Q: The target is a U-box domain-containing protein from Emiliania huxleyi: MPARSRAQLEVPRDERRAAEAQGPSSAAEAPAPREEEPPADFICPITTELMSDPVMAADGHSYERSAIERWLATKSTSPMTGEALVHSFLAPNHTLRRMIREWEEANAR

The starting binder is a nanobody: QVQLVESGGGLVQAEGSLRLSCLVSGDDFSNANVGWYRQAPGKQREFVARIFMDFLIKYADSVRGRFTISKDNSKKTLYLQMGSLQPEDTAVYYCRLFRYRFYWGQGTQVTVSS

The two are predicted to dock like this:
Amino acid sequence: MPARSRAQLEVPRDERRAAEAQGPSSAAEAPAPREEEPPADFICPITTELMSDPVMAADGHSYERSAIERWLATKSTSPMTGEALVHSFLAPNHTLRRMIREWEEANAR
Amino acid sequence: QVQLVESGGGLVQAEGSLRLSCLVSGDDFSNANVGWYRQAPGKQREFVARIFMDFLIKYADSVRGRFTISKDNSKKTLYLQMGSLQPEDTAVYYCRLFRYRFYWGQGTQVTVSS
């Protein structure tokens, strides 16, 4: 549960709260980790969820196939920019799919 | 950097209503995917509602029909109108924005008494 701390909404530099006084450098003094989230590049901009079938649209961005297909059923614009797409073809992004699956396996709960 | 500040939480009786607000500073509010999450004590944070591009709206099943998400781009503010509140809606409610990365607010406490 975050609180609005002055100097430290997320902590780092001026540290808002931190005297930058250096504590012992070994592990126990590390800042509390942030809540773990998938890399943003693995997240569909439309659904904000991890992609399972990433496809690249004409705007160069990747989306969850089912989400961008629903988008394109009624729109011809980029979800990222609002500008017209030059085509509606969706290319499977096999490299991204593999990277996402590897990330999932490494971070399985 | 994007900052999000929630407000509007508080104590309310069951069947009551509250409206939460999330003021967003920074760029790209209009084009961002923005939403609400909540975390009850001892539970994982769960999705509540999101809105993308002013019209693509999704709700969690547990709140559909009782909560309404909306936004005002000119005020850079996201809203959650919560109606028919029940004790199980008690949680800290968080505003979240996604545009190239995730940003979270600090949360606002909602407590529903019976």

Where do they meet?

A: All structures and outcomes here come from prediction, not measurement. Numbering runs sequentially along each chain, without an antibody scheme. The nanobody's CDR loops cover the target's loop residues I43 and P45 to T48, its helical W71, and a second loop at P79 and M80.

Q: The first candidate mutates N to T at position 33 and L to F at position 56. N33 hydrogen-bonds to the backbone of target P45 and I46 and touches T48; L56 rests on target W71. Is this predicted to be a step backward?

A: No, a large step forward, making it the incumbent, or best design so far. T33 keeps the same contacts, while F56 spans target I46, A67, R70 and W71. As the pose shifts, binder R50 gains a salt bridge to target E49 and binder F55 engages target R70, though contacts with target E37 disappear. The larger ring plausibly fills this patch better, but neither mutation is isolated.

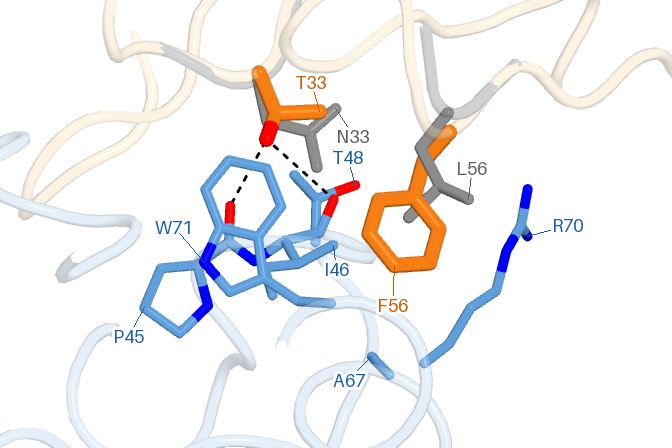
N to T at position 33 and L to F at position 56 by target P45, I46 and W71, with old side chains gray, new ones orange and target residues blue. Here and below, any dashes link polar atoms that lie close in one sampled model; only those that persist from model to model count as bonds in the text.

Q: Take F to R at position 98, in CDR3, where the ring lies against target A40, I43, P45 and T48. Would the predictions prefer this candidate?

A: No, they strongly prefer the incumbent. No reliable pose emerges, probably because a charged side chain suits this largely nonpolar patch poorly.

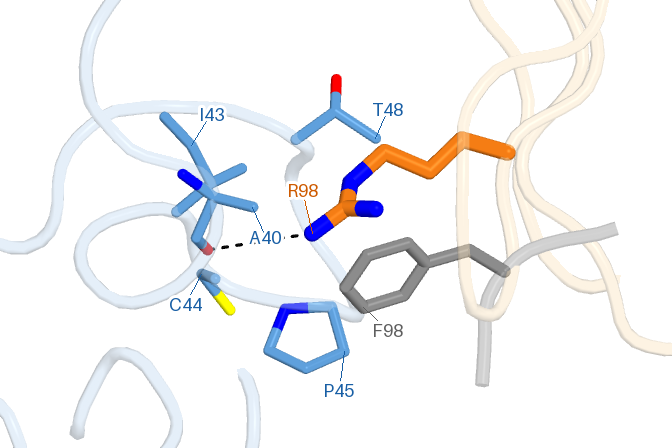
F to R at position 98 near target I43, P45 and T48.

Q: Consider R to E at position 50 with F to G at position 56. R50 contacts target T47 and pairs with E49; F56 covers the target's W71 patch. Should I expect binding to stay intact?

A: Expect it to be much worse, with no dependable pose. Glutamate could repel target E49 and glycine removes the ring; either might be responsible.

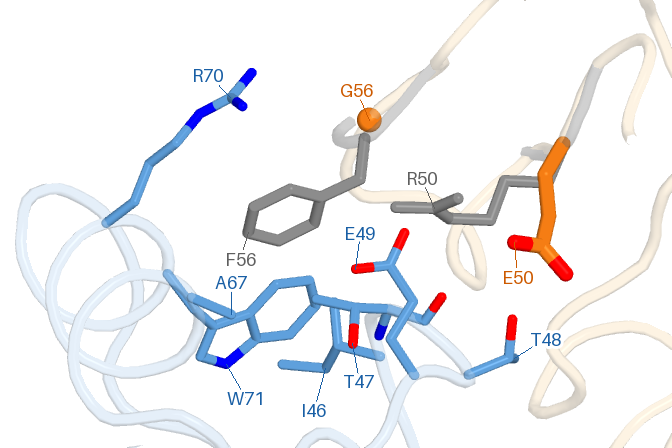
R to E at position 50 and F to G at position 56 near target E49 and W71.

Q: F98 and F102 both touch target I43 and T48. Would F to W at position 98 with F to L at position 102 set predicted binding back?

A: Yes, badly, and the pose becomes uncertain. Both replacements are hydrophobic, so shape may matter at one or both positions.

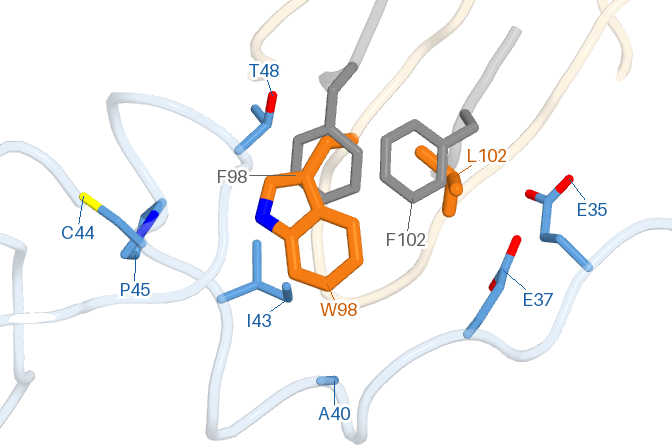
F to W at position 98 and F to L at position 102 near target I43 and T48.

Q: Y100 leans on target M80. Would Y to T at position 100 be favored over the incumbent?

A: No, the incumbent is predicted to bind far better. T100 only grazes target A40, and in the shifted pose binder F56 loses target W71. Threonine is probably too short to reach the methionine.

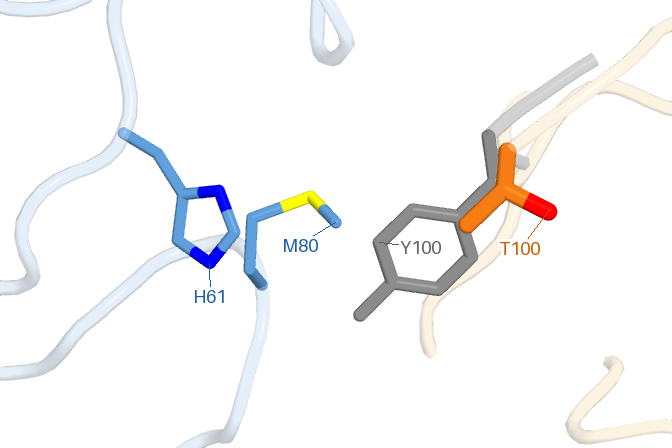
Y to T at position 100 near target H61 and M80.

Q: N31 brushes target P79, M80 and T81, and F98 occupies the target's I43 patch. Should I expect N to S at position 31 with F to Y at position 98 to change binding?

A: Yes, much for the worse. S31 only skims target P79. Y98 hydrogen-bonds to the backbone of target A40, but the pose moves and binder F56 leaves target W71. Accommodating the hydroxyl may displace the binder, though the serine could contribute.

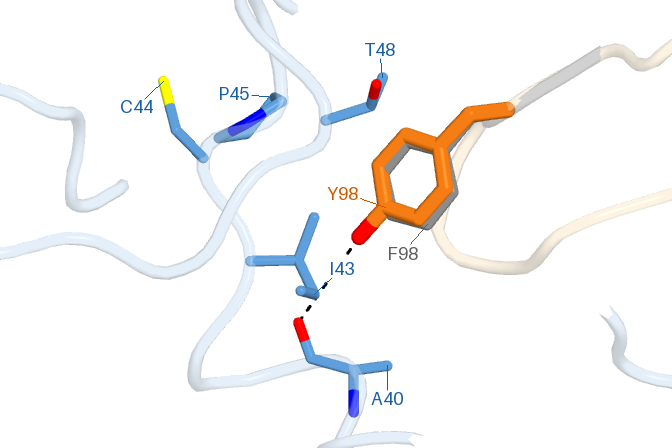
F to Y at position 98 near target A40, I43 and P45.

Q: Now R to L at position 96 accompanies F to Y at position 98. R96 hydrogen-bonds to target T48, which F98 also touches. A predicted step backward?

A: Yes, a large one. L96 makes no stable contact, while Y98 again bonds to target A40 in a shifted pose. The tyrosine is suspect in both candidates, but losing the arginine's hydrogen bond may also cost.

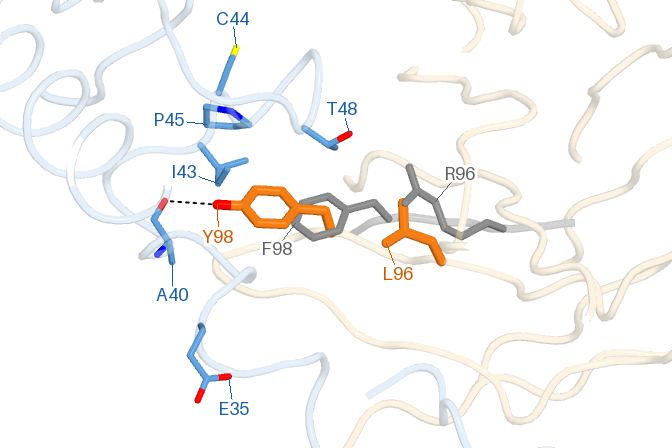
R to L at position 96 and F to Y at position 98 near target A40 and T48.

Q: Would R to Y at position 96 alone, replacing that same partner of target T48, be preferred?

A: No; neither is predicted to bind better, so the incumbent stays. Y96 hydrogen-bonds to target T48 and rests against it, suggesting that the bond matters more than the charge.

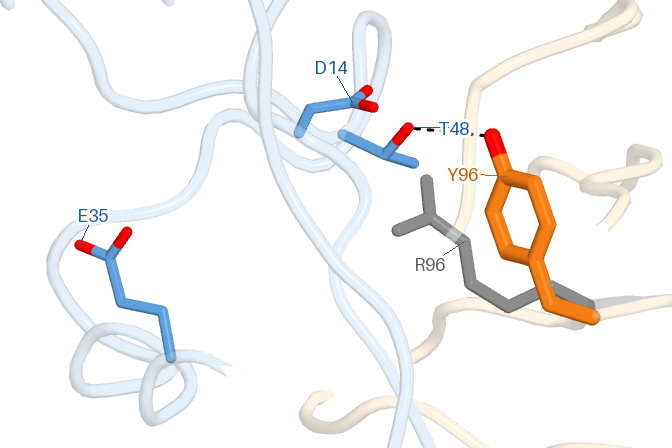
R to Y at position 96 near target T48.

Q: Should I expect N to H at position 31, where asparagine hardly reaches target P79 to T81, to leave binding intact?

A: Expect a change for the better; this becomes the incumbent. With a shift in pose, H31 settles against target M80, T81 and G82. Its ring probably offers that loop more surface.

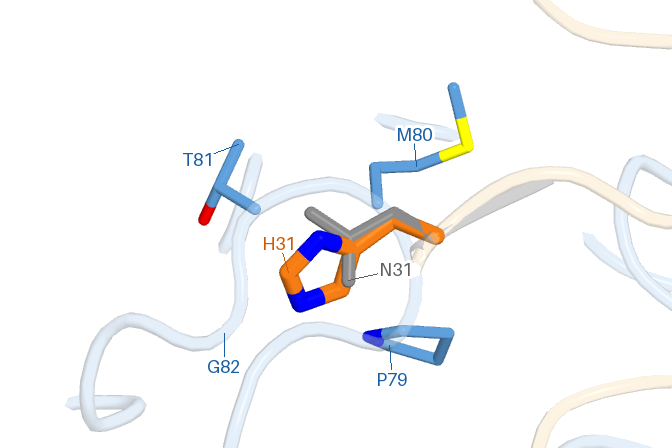
N to H at position 31 near target M80, T81 and G82.

Q: T33 bonds to the backbone of target P45 and I46, and F52 sits against target I46, W71 and P79. Would T to R at position 33 with F to D at position 52 be a predicted setback?

A: Yes, a severe one, with no credible pose. Arginine may crowd the target's loop, and aspartate brings charge into nonpolar surroundings; their effects cannot be separated here.

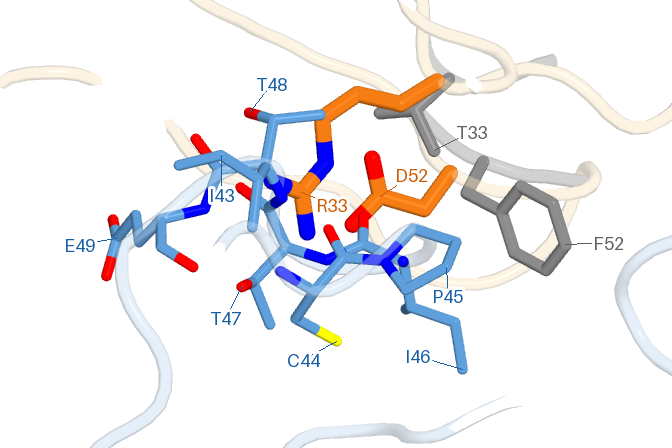
T to R at position 33 and F to D at position 52 near target P45, I46 and T48.

Q: H31 covers target M80 to G82, and F55 lies along target R70, W71 and K75. Would H to T at position 31 with F to Y at position 55 be preferred?

A: No, predicted binding strongly favors the incumbent. T31 scarcely meets target P79 and M80, and Y55 retains only a backbone hydrogen bond to target R70. Lost packing at either position could explain it.

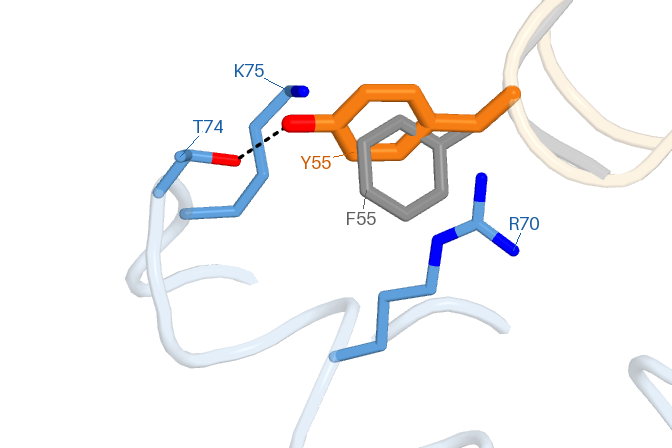
F to Y at position 55 near target R70, T74 and K75.

Q: D28, in CDR1, has no lasting target contact. Should I expect D to T at position 28 to leave binding intact?

A: No, expect it to worsen. The pose shifts, but T28 makes no lasting contact either, so the contacts don't explain the loss.

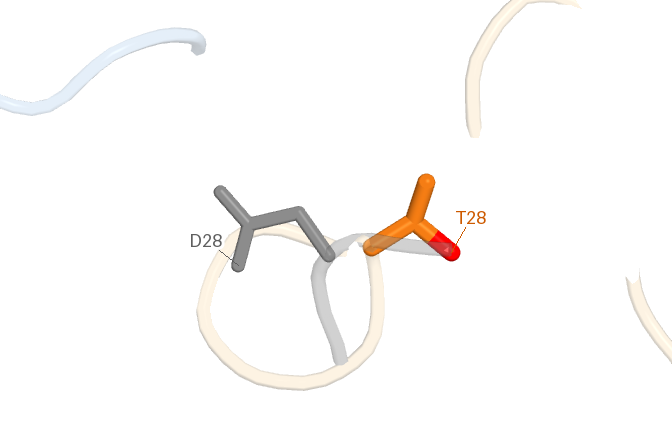
D to T at position 28, with no target residue close enough to draw.

Q: R50 pairs with target E49, and F102 now touches target E37 and I43. Would R to Y at position 50 with F to R at position 102 move predicted binding backward?

A: Yes, a long way, leaving no trustworthy pose. Losing the salt bridge or putting charge beside target I43 could each be to blame.

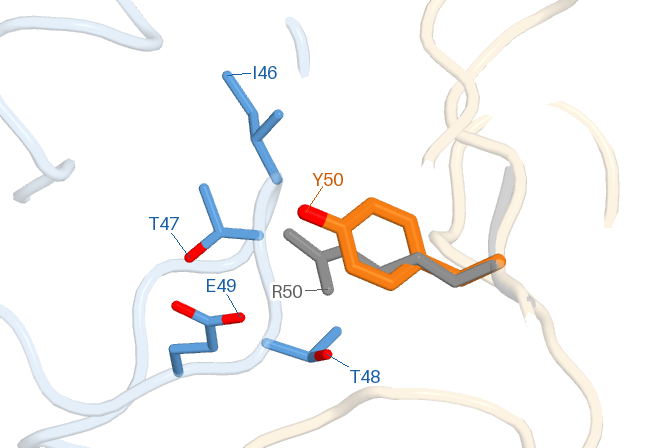
R to Y at position 50 near target T47 and E49.

Q: M53 touches target W71, and R99 hydrogen-bonds to the backbone of target M80. Would M to G at position 53 with R to Y at position 99 be preferred?

A: Yes, it is predicted to bind better and becomes the incumbent. G53 makes no steady contact, while Y99 keeps the hydrogen bond and also packs against target M80. In the shifted pose, target K75 trades contact with binder F55 for a salt bridge with binder D54. Added packing or a more pliable CDR2 could be helping.

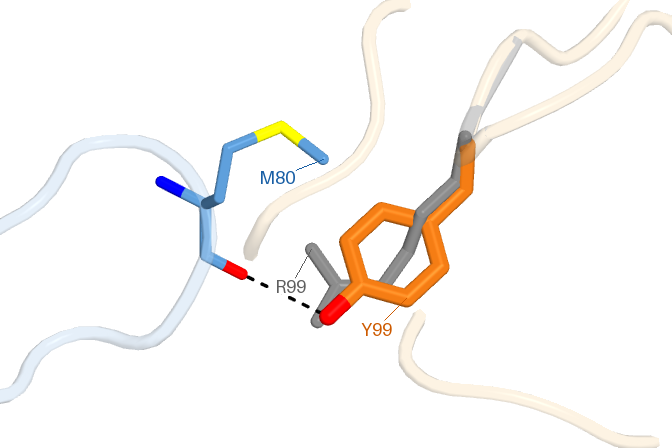
R to Y at position 99 near target M80.

Q: F55 and F56 both lie against target R70 and W71. Should I expect F to E at positions 55 and 56 to preserve binding?

A: No, expect a steep decline, with no reliable pose. Despite the target's nearby positive charges, glutamates apparently cannot replace both rings.

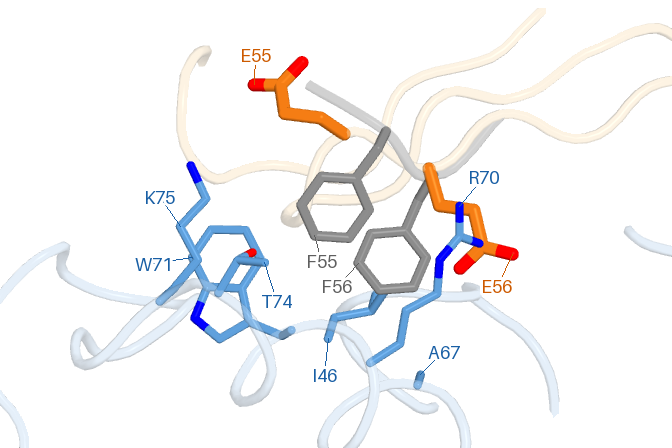
F to E at positions 55 and 56 near target R70, W71 and K75.

Q: Would F to D at position 52 alone, where the ring meets target I46, W71 and P79, be a predicted step backward?

A: Yes, a large one, and the pose is again unresolved. This mutation suffices by itself, probably by replacing hydrophobic packing with a poorly hydrated charge.

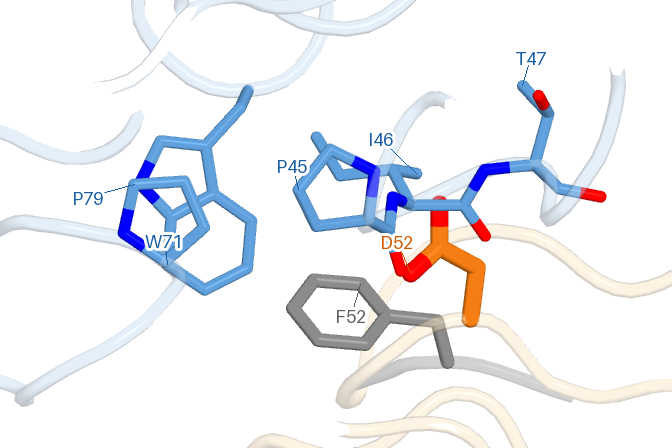
F to D at position 52 near target I46, W71 and P79.

Q: Y100 now touches target H61 and M80. Would Y to R at position 100 be preferred?

A: No; predicted binding is about equal, and the incumbent stays. R100 still lies against target M80. Given the threonine result, reach seems more important here than a ring.

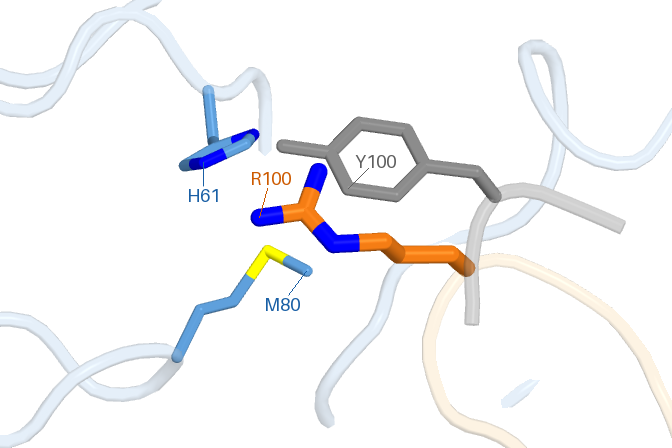
Y to R at position 100 near target H61 and M80.

Q: F98 covers the target's I43 patch, while R101 just grazes target A40. Should I expect F to I at position 98 with R to I at position 101 to change binding?

A: Yes, greatly for the worse, with no convincing pose. Branched isoleucine may fit less well than a flat ring at 98, though the second mutation could matter too.

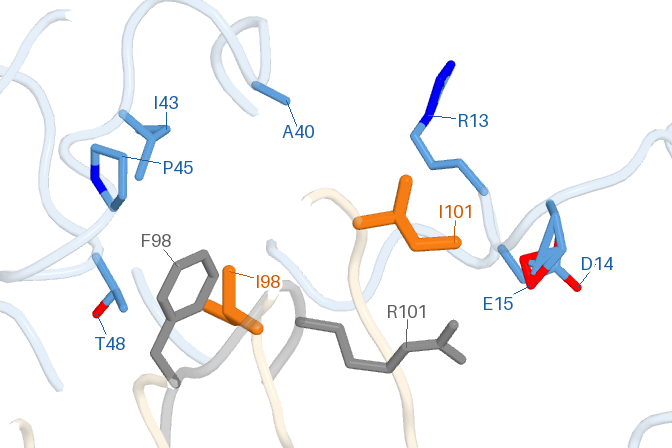
F to I at position 98 and R to I at position 101 near target A40, I43 and P45.

Q: H31 touches target M80 to G82, and F56 touches target I46, A67, R70 and W71. Would H to L at position 31 with F to Q at position 56 be a step backward?

A: Yes, predicted binding worsens. L31 loses target G82, and Q56 loses target W71 despite hydrogen-bonding to the backbone of A67. The new bond seemingly cannot offset the reduced packing.

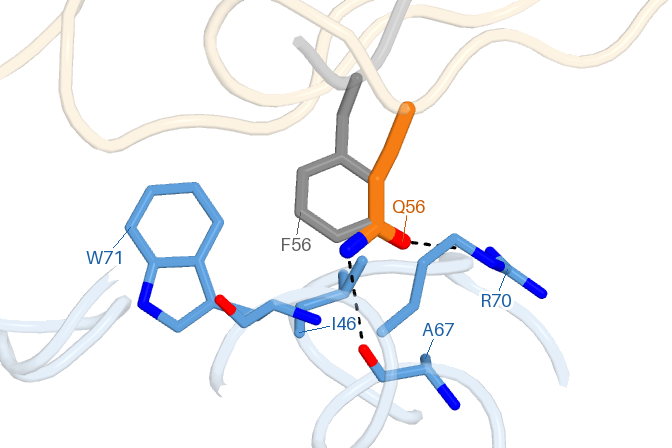
F to Q at position 56 near target A67, R70 and W71.

Q: Which design is best overall?

A: The one carrying H31, T33, G53, F56 and Y99, predicted to bind far better than the start, with a confidently modelled interface: QVQLVESGGGLVQAEGSLRLSCLVSGDDFSHATVGWYRQAPGKQREFVARIFGDFFIKYADSVRGRFTISKDNSKKTLYLQMGSLQPEDTAVYYCRLFYYRFYWGQGTQVTVSS

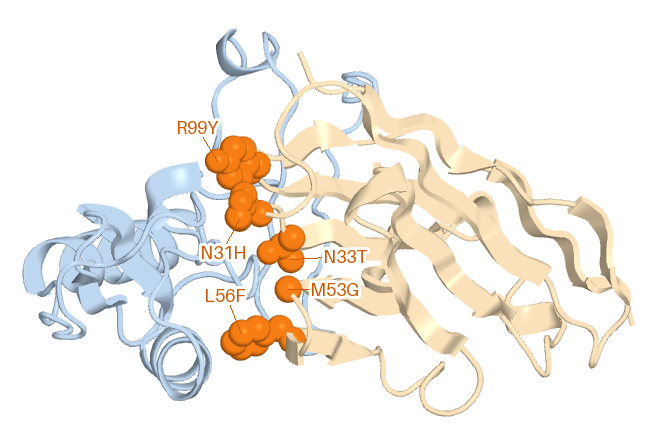
The final complex, with the target pale blue, the binder pale orange and side chains that differ from the start as orange spheres.

Q: What does this target want from a binder?

A: The predictions favor phenylalanines on two largely nonpolar patches: binder 52, 55 and 56 around target W71, and binder 98 and 102 around target I43. The evidence is clearest at 52 and 98, since the others changed only in pairs.

At target M80, they favor histidine at binder 31 and a long side chain, tyrosine or arginine, at 100; Y99 also packs there. Polar contacts appear to anchor the target's P45 to E49 loop: binder T33 bonds to its backbone, binder R96 or Y96 to T48, and binder R50 and K58 pair with E49. Binder D54 pairs with target K75.

They disfavor charge at 52 or 98 and a short side chain at 100, and every candidate replacing F98 fares much worse. Even binder D28, with no steady contact, is better kept than changed to threonine.